# Fitting a nanobody to a phage XkdN-like protein

A binder for this site on a phage XkdN-like protein from Negativicutes had to meet a chemically mixed surface, where hydrophobic side chains lay close to charged and polar ones across helices and strands. Burying nonpolar surface is generally favorable, but burying a polar group without a partner is costly. All the structures and binding outcomes described here came from computation, and none was measured.

Target sequence, possibly one domain of the protein: MNLAEALLAADAGKVMKKATKDFEVKRLSGIIGEPFLLHLCQIPSRRVREIQDGAVKFDRNNKPVGADTYKLQIMLLVDGITNKDFDNREVLKHYGAGTRKDLFEKLFNAGEIADIAEQITELCGFGGEQGAAKVEEVKN

Starting nanobody: QVQLQESGGGLVQAGGSLRLSCAASGNRFRLFLMGWYRQAPGKEREFVAAITSSGKTWYADSVKGRFTISRDNAKNTVYLQMNSLKPEDTAVYYCASILYNYWGQGTQVTVSS

Structure prediction before any mutation:
């Protein structure tokens, strides 16, 4: 069976389903007395590229000199966290946040932001063996 | 979490060519922005070229038109094709993951007159 035949035989819904997971922020669970669960979802590949491009830092001569790792992480959270509770205007007002981004920056500490971003990148296919780069094989 | 290993350096006559390779392993997400830097004795490390996973490239003015950066995302390898080499290109060349500040050990390029 060639690839086209295999794809035609497959259930399109299963093939195209986005990866998801729940992730508990244990510090916040302790404060609120209930599990603080984030619903994490795979980000579309085009959007991951846009987030990565937007994190590149440039010098005065427009040469890439590094990256804003924090910006990369927080933007992954903005797109990868799907809980609708964070769109609630009363919640935003209560924490003095103008956007989802602002709210996440107020709710989570730096270590939590890094951990959540890592989980989101894993959902995007950058985890485990799938996400691991391997040494190049030499070929003729 | 990322390991980078350069190869392809050596001694070459002025006007000649070399192709450097940088084999990457570890967390593939952190290989988004890759680059080449070089350091000549007694000088600061300087930018040579950079490339994104989407193929956008940047070059230092001193190498533009002579050097070409490329990558093979399937092999997780970044290349630097160096043509029309000059004695001024003599340096240790480093591969880097610029986003996360990972560096290889470097490979020596020596261009003789």
């Amino acid at each position: 069976m060639n690839l086209a035949e295999a794809l035609l035989a497959a259930d399109a819904g299963k093939v195209m389903k986005k990866a998801t997971k729940d992730f508990e922020v244990k510090r916040l669970s302790g404060i609120i007395g209930e599990p603080f669960l984030l619903h994490l979802c795979q980000i579309p590949s085009r959007r991951v590229r846009e987030i990565q491009d937007g994190a590149v830092k440039f010098d005065r001569n427009n040469k890439p000199v590094g990256a804003d790792t924090y910006k990369l992480q927080i933007m992954l959270l903005v797109d990868g966290i799907t809980n609708k509770d964070f769109d609630n205007r009363e919640v935003l007002k209560h924490y003095g946040a103008g956007t989802r981004k602002d709210l996440f920056e107020k709710l989570f500490n730096a270590g939590e932001i890094a951990d959540i971003a890592e989980q989101i990148t894993e959902l995007c296919g950058f985890g485990g063996e799938q996400g691991a780069a391997k040494v190049e094989e030499v070929k003729n | 979490q990322v390991q980078l290993q350069e190869s392809g350096g050596g001694l070459v006559q002025a006007g000649g060519s070399l192709r450097l390779s940088c084999a990457a392993s570890g967390n593939r997400f952190r290989l988004f922005l890759m680059g080449w830097y070089r350091q000549a004795p007694g000088k600061e490390r300087e930018f040579v070229a950079a490339i994104t996973s989407s193929g956008k490239t940047w070059y230092a003015d001193s190498v533009k038109g002579r050097f070409t950066i490329s990558r093979d995302n399937a092999k997780n390898t970044v290349y630097l094709q160096m043509n029309s080499l000059k004695p001024e290109d003599t340096a240790v060349y480093y591969c880097a993951s610029i986003l996360y500040n990972y560096w290889g050990q470097g490979t020596q390029v020596t261009v003789s007159s």

Residues are numbered sequentially along each chain, without an antibody numbering scheme. Mutations always refer to the binder, whose variable loops are CDR1, CDR2 and CDR3. Each design was made from, and compared with, the current lead, initially the starting nanobody.

## G26P/F32L/L33D

In CDR1, G26 formed a backbone hydrogen bond with target A133, while F32 lay against target Q52 and L33 against target V56. The design was expected to be a much weaker binder and was dropped. It had no reliable modelled placement. Proline restricts the backbone and aspartate would bring charge to a hydrophobic contact, but the mutations' effects could not be separated.

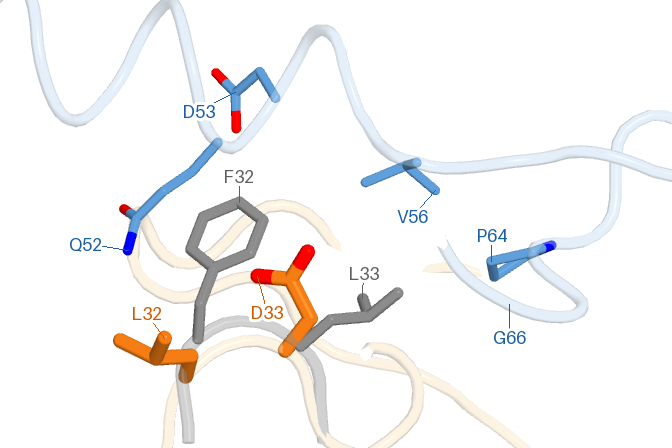
F32L and L33D, laid onto the earlier pose near target Q52, V56 and P64, with old side chains gray, new ones orange and target residues blue. These views use one predicted model apiece and draw its polar contacts as dashes; the description keeps to bonds found in a majority of the models.

## G26N/F29M/F32I

This design changed G26 and F32 along with F29, a CDR1 residue whose ring nestled among target Q52, L72, L76, T121 and F126. Much weaker binding was expected, so the starting nanobody remained the lead. No dependable complex emerged. Methionine and isoleucine are hydrophobic, but may have been poor substitutes for flat rings.

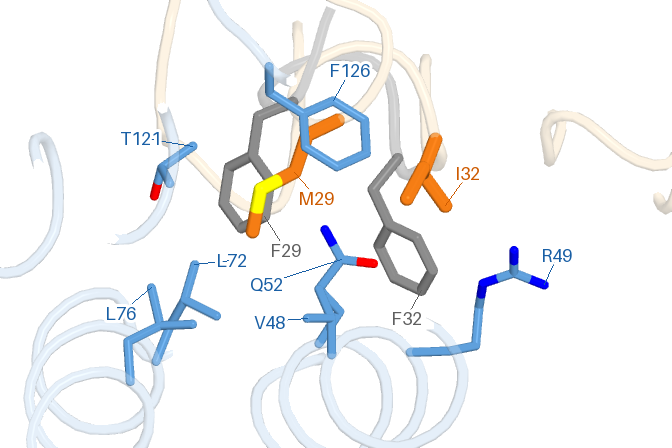
F29M and F32I near target Q52, L72, L76 and F126.

## L99N

L99, in CDR3, touched target A67 and L72. With asparagine there, the design was expected to be a stronger binder, and it became the current lead.

N99 kept only the A67 contact, and the nanobody repositioned. Binder L33 reached target P64, while binder G26 and R28 lost hydrogen bonds to the backbone of target Q130, G131 and A133. The contacts did not readily explain the gain, though the new orientation may have fitted better overall.

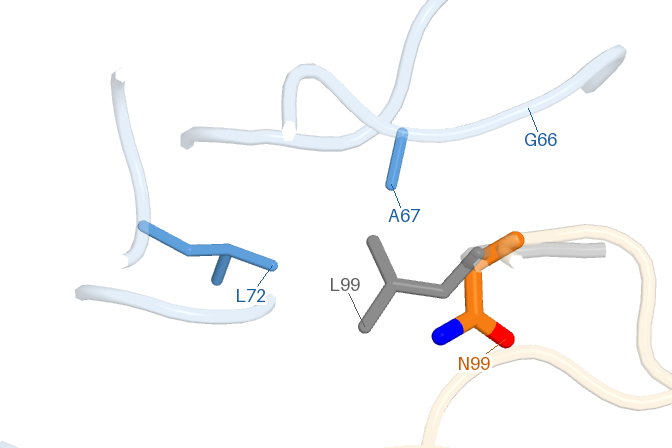
L99N beside target G66, A67 and L72.

## S54T/W58Y/Y100N

In CDR2, S54 touched target R49 and hydrogen-bonded to target D53, and W58 rested against target F58 and P64. Y100, in CDR3, only grazed target T69. This combination was expected to bind more strongly, and all three mutations joined L99N in the current lead.

T54 contacted target R49, E50 and D53, bonding to D53 through both side chain and backbone. Y58 preserved the tryptophan's contacts, while N100 had no lasting partner. Elsewhere, binder T52 gained a hydrogen bond to target D53, the backbone of binder F29 bonded to target Q52, and binder S53 reached target R49, although N99 lost target A67. Threonine's added methyl plausibly improved the fit while keeping a hydroxyl, but no mutation was tested alone.

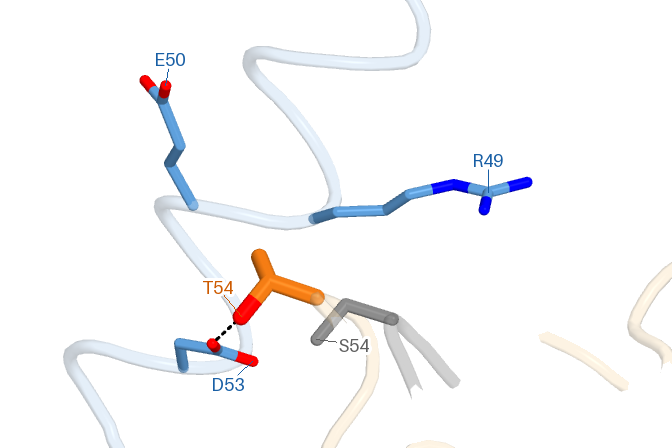
S54T beside target R49, E50 and D53.

## F29I

Binder F29 now contacted target V48, Q52, L72, L76, T121 and F126. Isoleucine in its place gave an expected weaker binder, which was not kept.

I29 retained the backbone bond to target Q52 but traded the ring's contacts for target C124. The nanobody moved, and a salt bridge gained between binder R30 and target E118 did not compensate. Hydrophobicity alone was apparently insufficient, probably because the shorter, branched side chain could not fill the pocket.

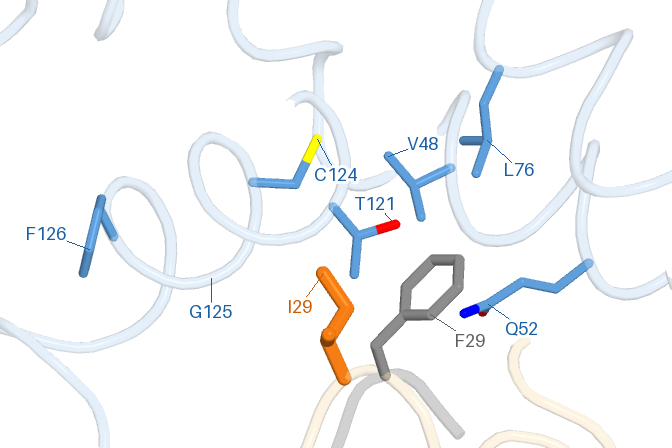
F29I among target V48, L76, T121, C124 and F126.

## F29V/Y58K/I98V

Here F29 was changed together with Y58, which lay against target F58 and P64, and CDR3's I98, which touched target V65. The expectation was a far weaker binder, and the lead stood.

In the altered pose, V29 made no persistent contact. K58 touched target F58 and hydrogen-bonded to target N62, and V98 met target P64. Vacating the pocket at position 29 was a likely contributor, consistent with F29I.

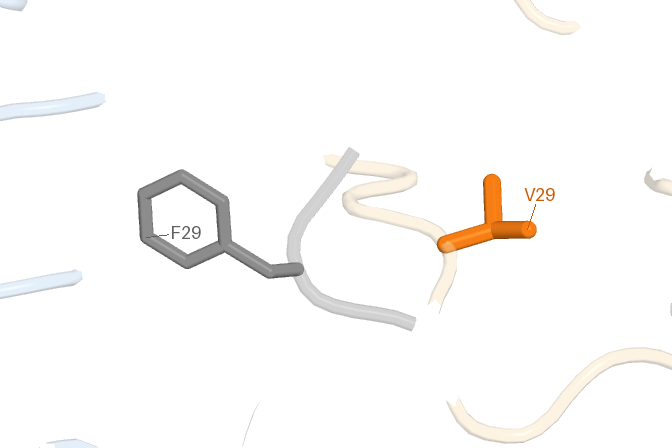
F29V, with the old binder laid onto the new pose and no target residue close enough to draw.

## F29R/L33I/Y58F

Besides pocket residue F29 and ring contact Y58, this design mutated L33, which lay against target V56, P64 and G66. It was expected to bind far more weakly and was set aside.

Although the nanobody shifted, I33 and F58 of the binder kept their predecessors' contacts. R29 merely brushed target Q52, G125 and Q130. That made arginine the main suspect, since a largely hydrophobic pocket offers little to stabilize a charge.

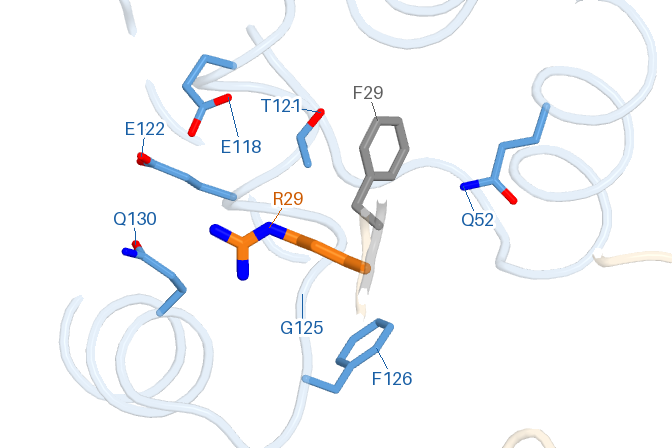
F29R near target Q52, G125, F126 and Q130.

## F29I/F32Y/I98P

F29 filled its pocket, F32 by now touched target Q52, A67 and L72, and I98 contacted target V65. Replacing all three produced an expected much weaker binder, leaving the lead unchanged. Its position on the target was uncertain. F29I was already unfavorable alone, and the added hydroxyl or proline's backbone constraint may have compounded the loss.

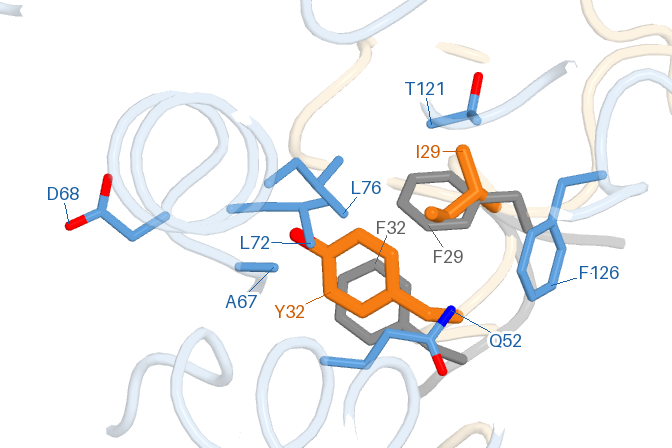
F29I and F32Y near target Q52, A67, L72 and F126.

## N27W/T54R/I98F

N27, in CDR1, made glancing contact with target F126, T54 bonded to target D53, and I98 touched target V65. Far weaker binding was expected of this design, which was discarded. No trustworthy pose was found. Each replacement added bulk, and arginine would have removed a hydroxyl and placed positive charge near target R49, but the cause remained unresolved.

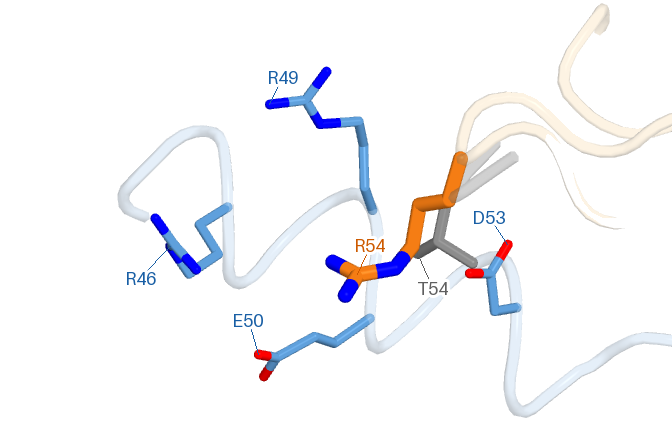
T54R near target R46, R49, E50 and D53.

## Y58S

The ring of binder Y58 lay against target F58 and P64. The serine version was expected to be a weaker binder and did not replace the lead.

S58 hydrogen-bonded to the backbone of target N62 but lost the ring's contacts, even as binder F47 and I98 moved against target P64. Tryptophan, tyrosine and phenylalanine had all covered target F58 and P64, suggesting that aromatic surface mattered more here than a hydroxyl.

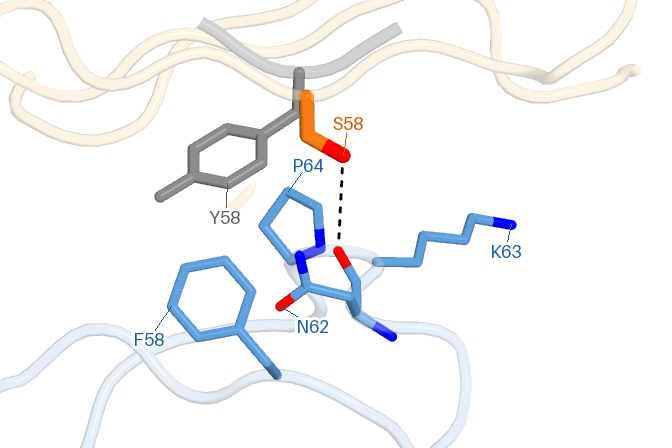
Y58S near target F58, N62 and P64.

## L33G

Binder L33 spanned target V56, P64 and G66. With glycine there, the nanobody was expected to be a much weaker binder, and the lead was retained. The complex could not be modelled with confidence. Deleting the side chain probably left a hydrophobic gap and may also have loosened the backbone.

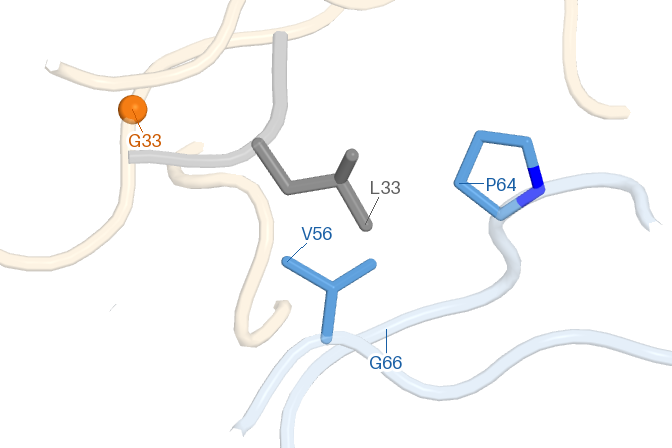
L33G beside target V56, P64 and G66.

## F29Y/L33T/T54R

These mutations replaced F29 in the pocket, L33 against target V56, P64 and G66, and T54 beside target R49, E50 and D53. A much weaker binder was the expected result, and none was carried forward. There was no reliable pose to inspect. Polar groups at hydrophobic contacts could have hurt, as could arginine's bulk, so tyrosine's own effect stayed unknown.

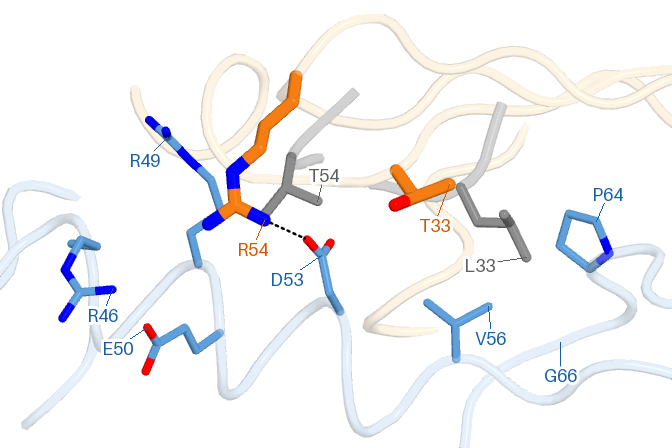
T54R and L33T near target R49, D53, V56 and P64.

## R28K/L33T/I98M

R28, in CDR1, touched target F126, while L33 and I98 met the target strand around P64 and V65. Expected binding was far weaker, so the lead held. The design found no well-defined placement. Threonine's smaller, more polar side chain may have covered the strand poorly, in keeping with L33G, though the other mutations could have contributed.

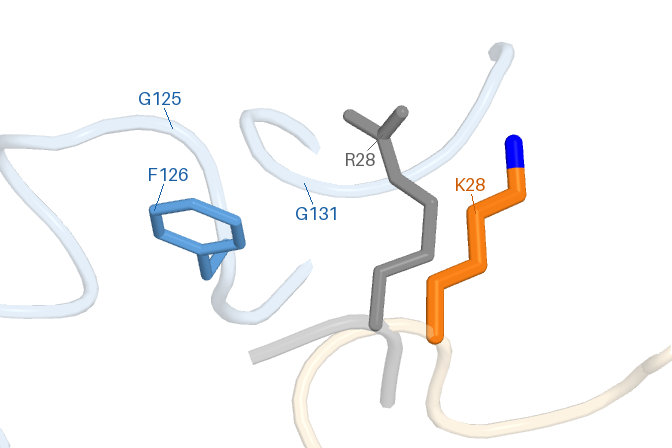
R28K, laid onto the earlier pose near target G125, F126 and G131.

## S53A

Binder S53, in CDR2, touched target R49 and Q52, hydrogen-bonded to Q52, and bonded through its backbone to target D53. The alanine design was expected to be a stronger binder and became the current lead.

A53 kept those contacts except the hydrogen bond to Q52, and binder N99 regained target A67. The serine's bond may not have repaid the cost of stripping water from its hydroxyl, whereas a methyl could fit without that penalty.

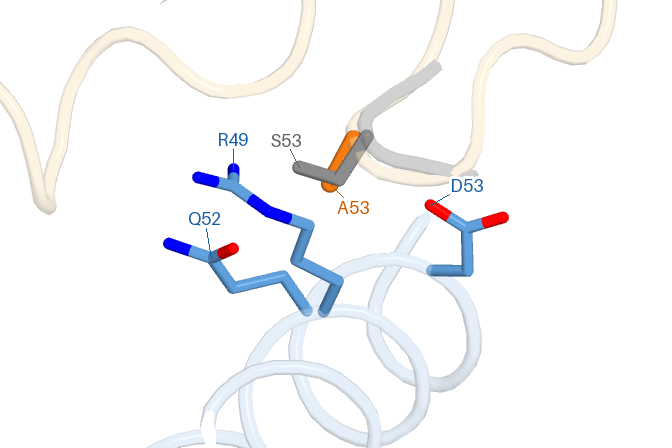
S53A beside target R49, Q52 and D53.

## T52K

Binder T52, also in CDR2, hydrogen-bonded to target D53. Lysine made the design an expected far weaker binder, and it was not adopted.

K52 lay against target D53 and V56 without forming a salt bridge. Binder F32 gained target V56, but binder A53 lost its contacts with target R49, Q52 and D53. The long side chain probably pushed its neighbor away, showing why opposite charges also need suitable geometry.

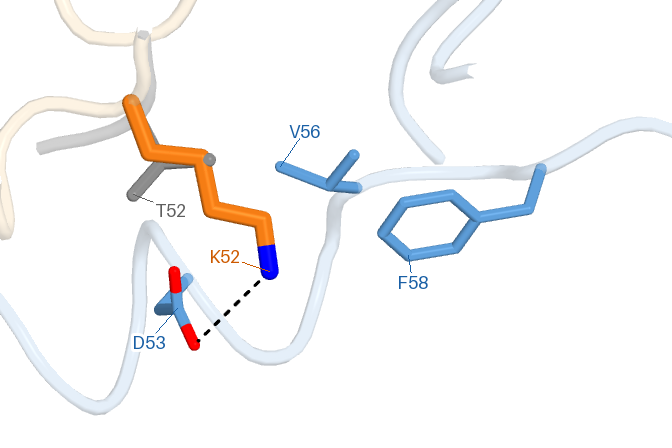
T52K near target D53, V56 and F58.

## F32Q

Binder F32 contacted target Q52, A67 and L72. Weaker binding was expected with glutamine, so phenylalanine stayed.

Q32 retained only target Q52, the nanobody shifted, and binder L33 lost target V56. The ring seemed to connect the polar and hydrophobic parts of the site in a way that a flexible amide could not.

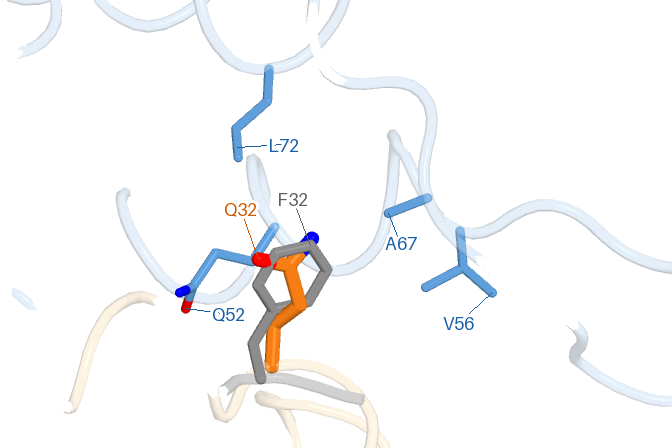
F32Q near target Q52, V56, A67 and L72.

## The overall best design

The best design carried S53A/S54T/W58Y/L99N/Y100N. It was expected to be a far stronger binder than the starting nanobody, and its interface was predicted with confidence.

Final sequence: QVQLQESGGGLVQAGGSLRLSCAASGNRFRLFLMGWYRQAPGKEREFVAAITATGKTYYADSVKGRFTISRDNAKNTVYLQMNSLKPEDTAVYYCASINNNYWGQGTQVTVSS

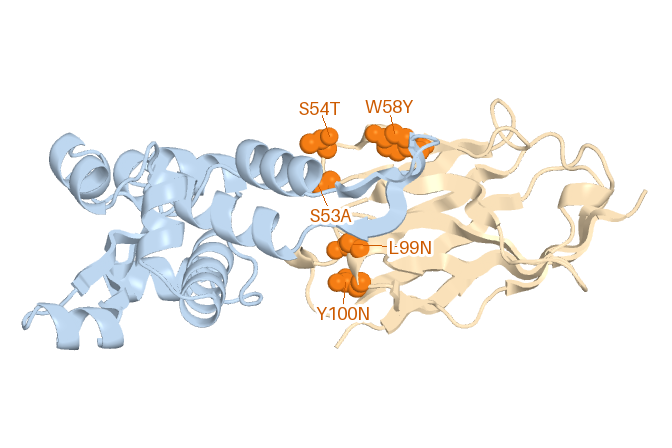
The whole final complex, with the target pale blue, the binder pale orange and side chains that differ from the start as orange spheres.

## What this target wants from a binder

The predictions favored hydrophobic anchors in CDR1: phenylalanine at binder position 29 for the pocket lined by target V48, L72, L76, T121 and F126, phenylalanine at 32 against target Q52, A67 and L72, and leucine at 33 over target V56, P64 and G66. Smaller or more polar replacements fared poorly.

In CDR2, they favored compact residues around target D53, with threonines at binder positions 52 and 54 for hydrogen bonds and alanine at 53 for a close fit. Long, positively charged side chains at 52 or 54 appeared only in designs predicted to be much weaker, although only T52K was tested alone. Binder position 58 was best served by an aromatic ring against target F58 and P64.

At the edges, binder F47 and A50 touched target K63 and P64, respectively, and binder I98 touched target V65, though their individual importance was untested. Asparagine was preferred to leucine at binder position 99. Overall, the predictions favored preserving the hydrophobic anchors and making small adjustments in CDR2, and disfavored trading a well-fitted ring for a new hydrogen bond or salt bridge.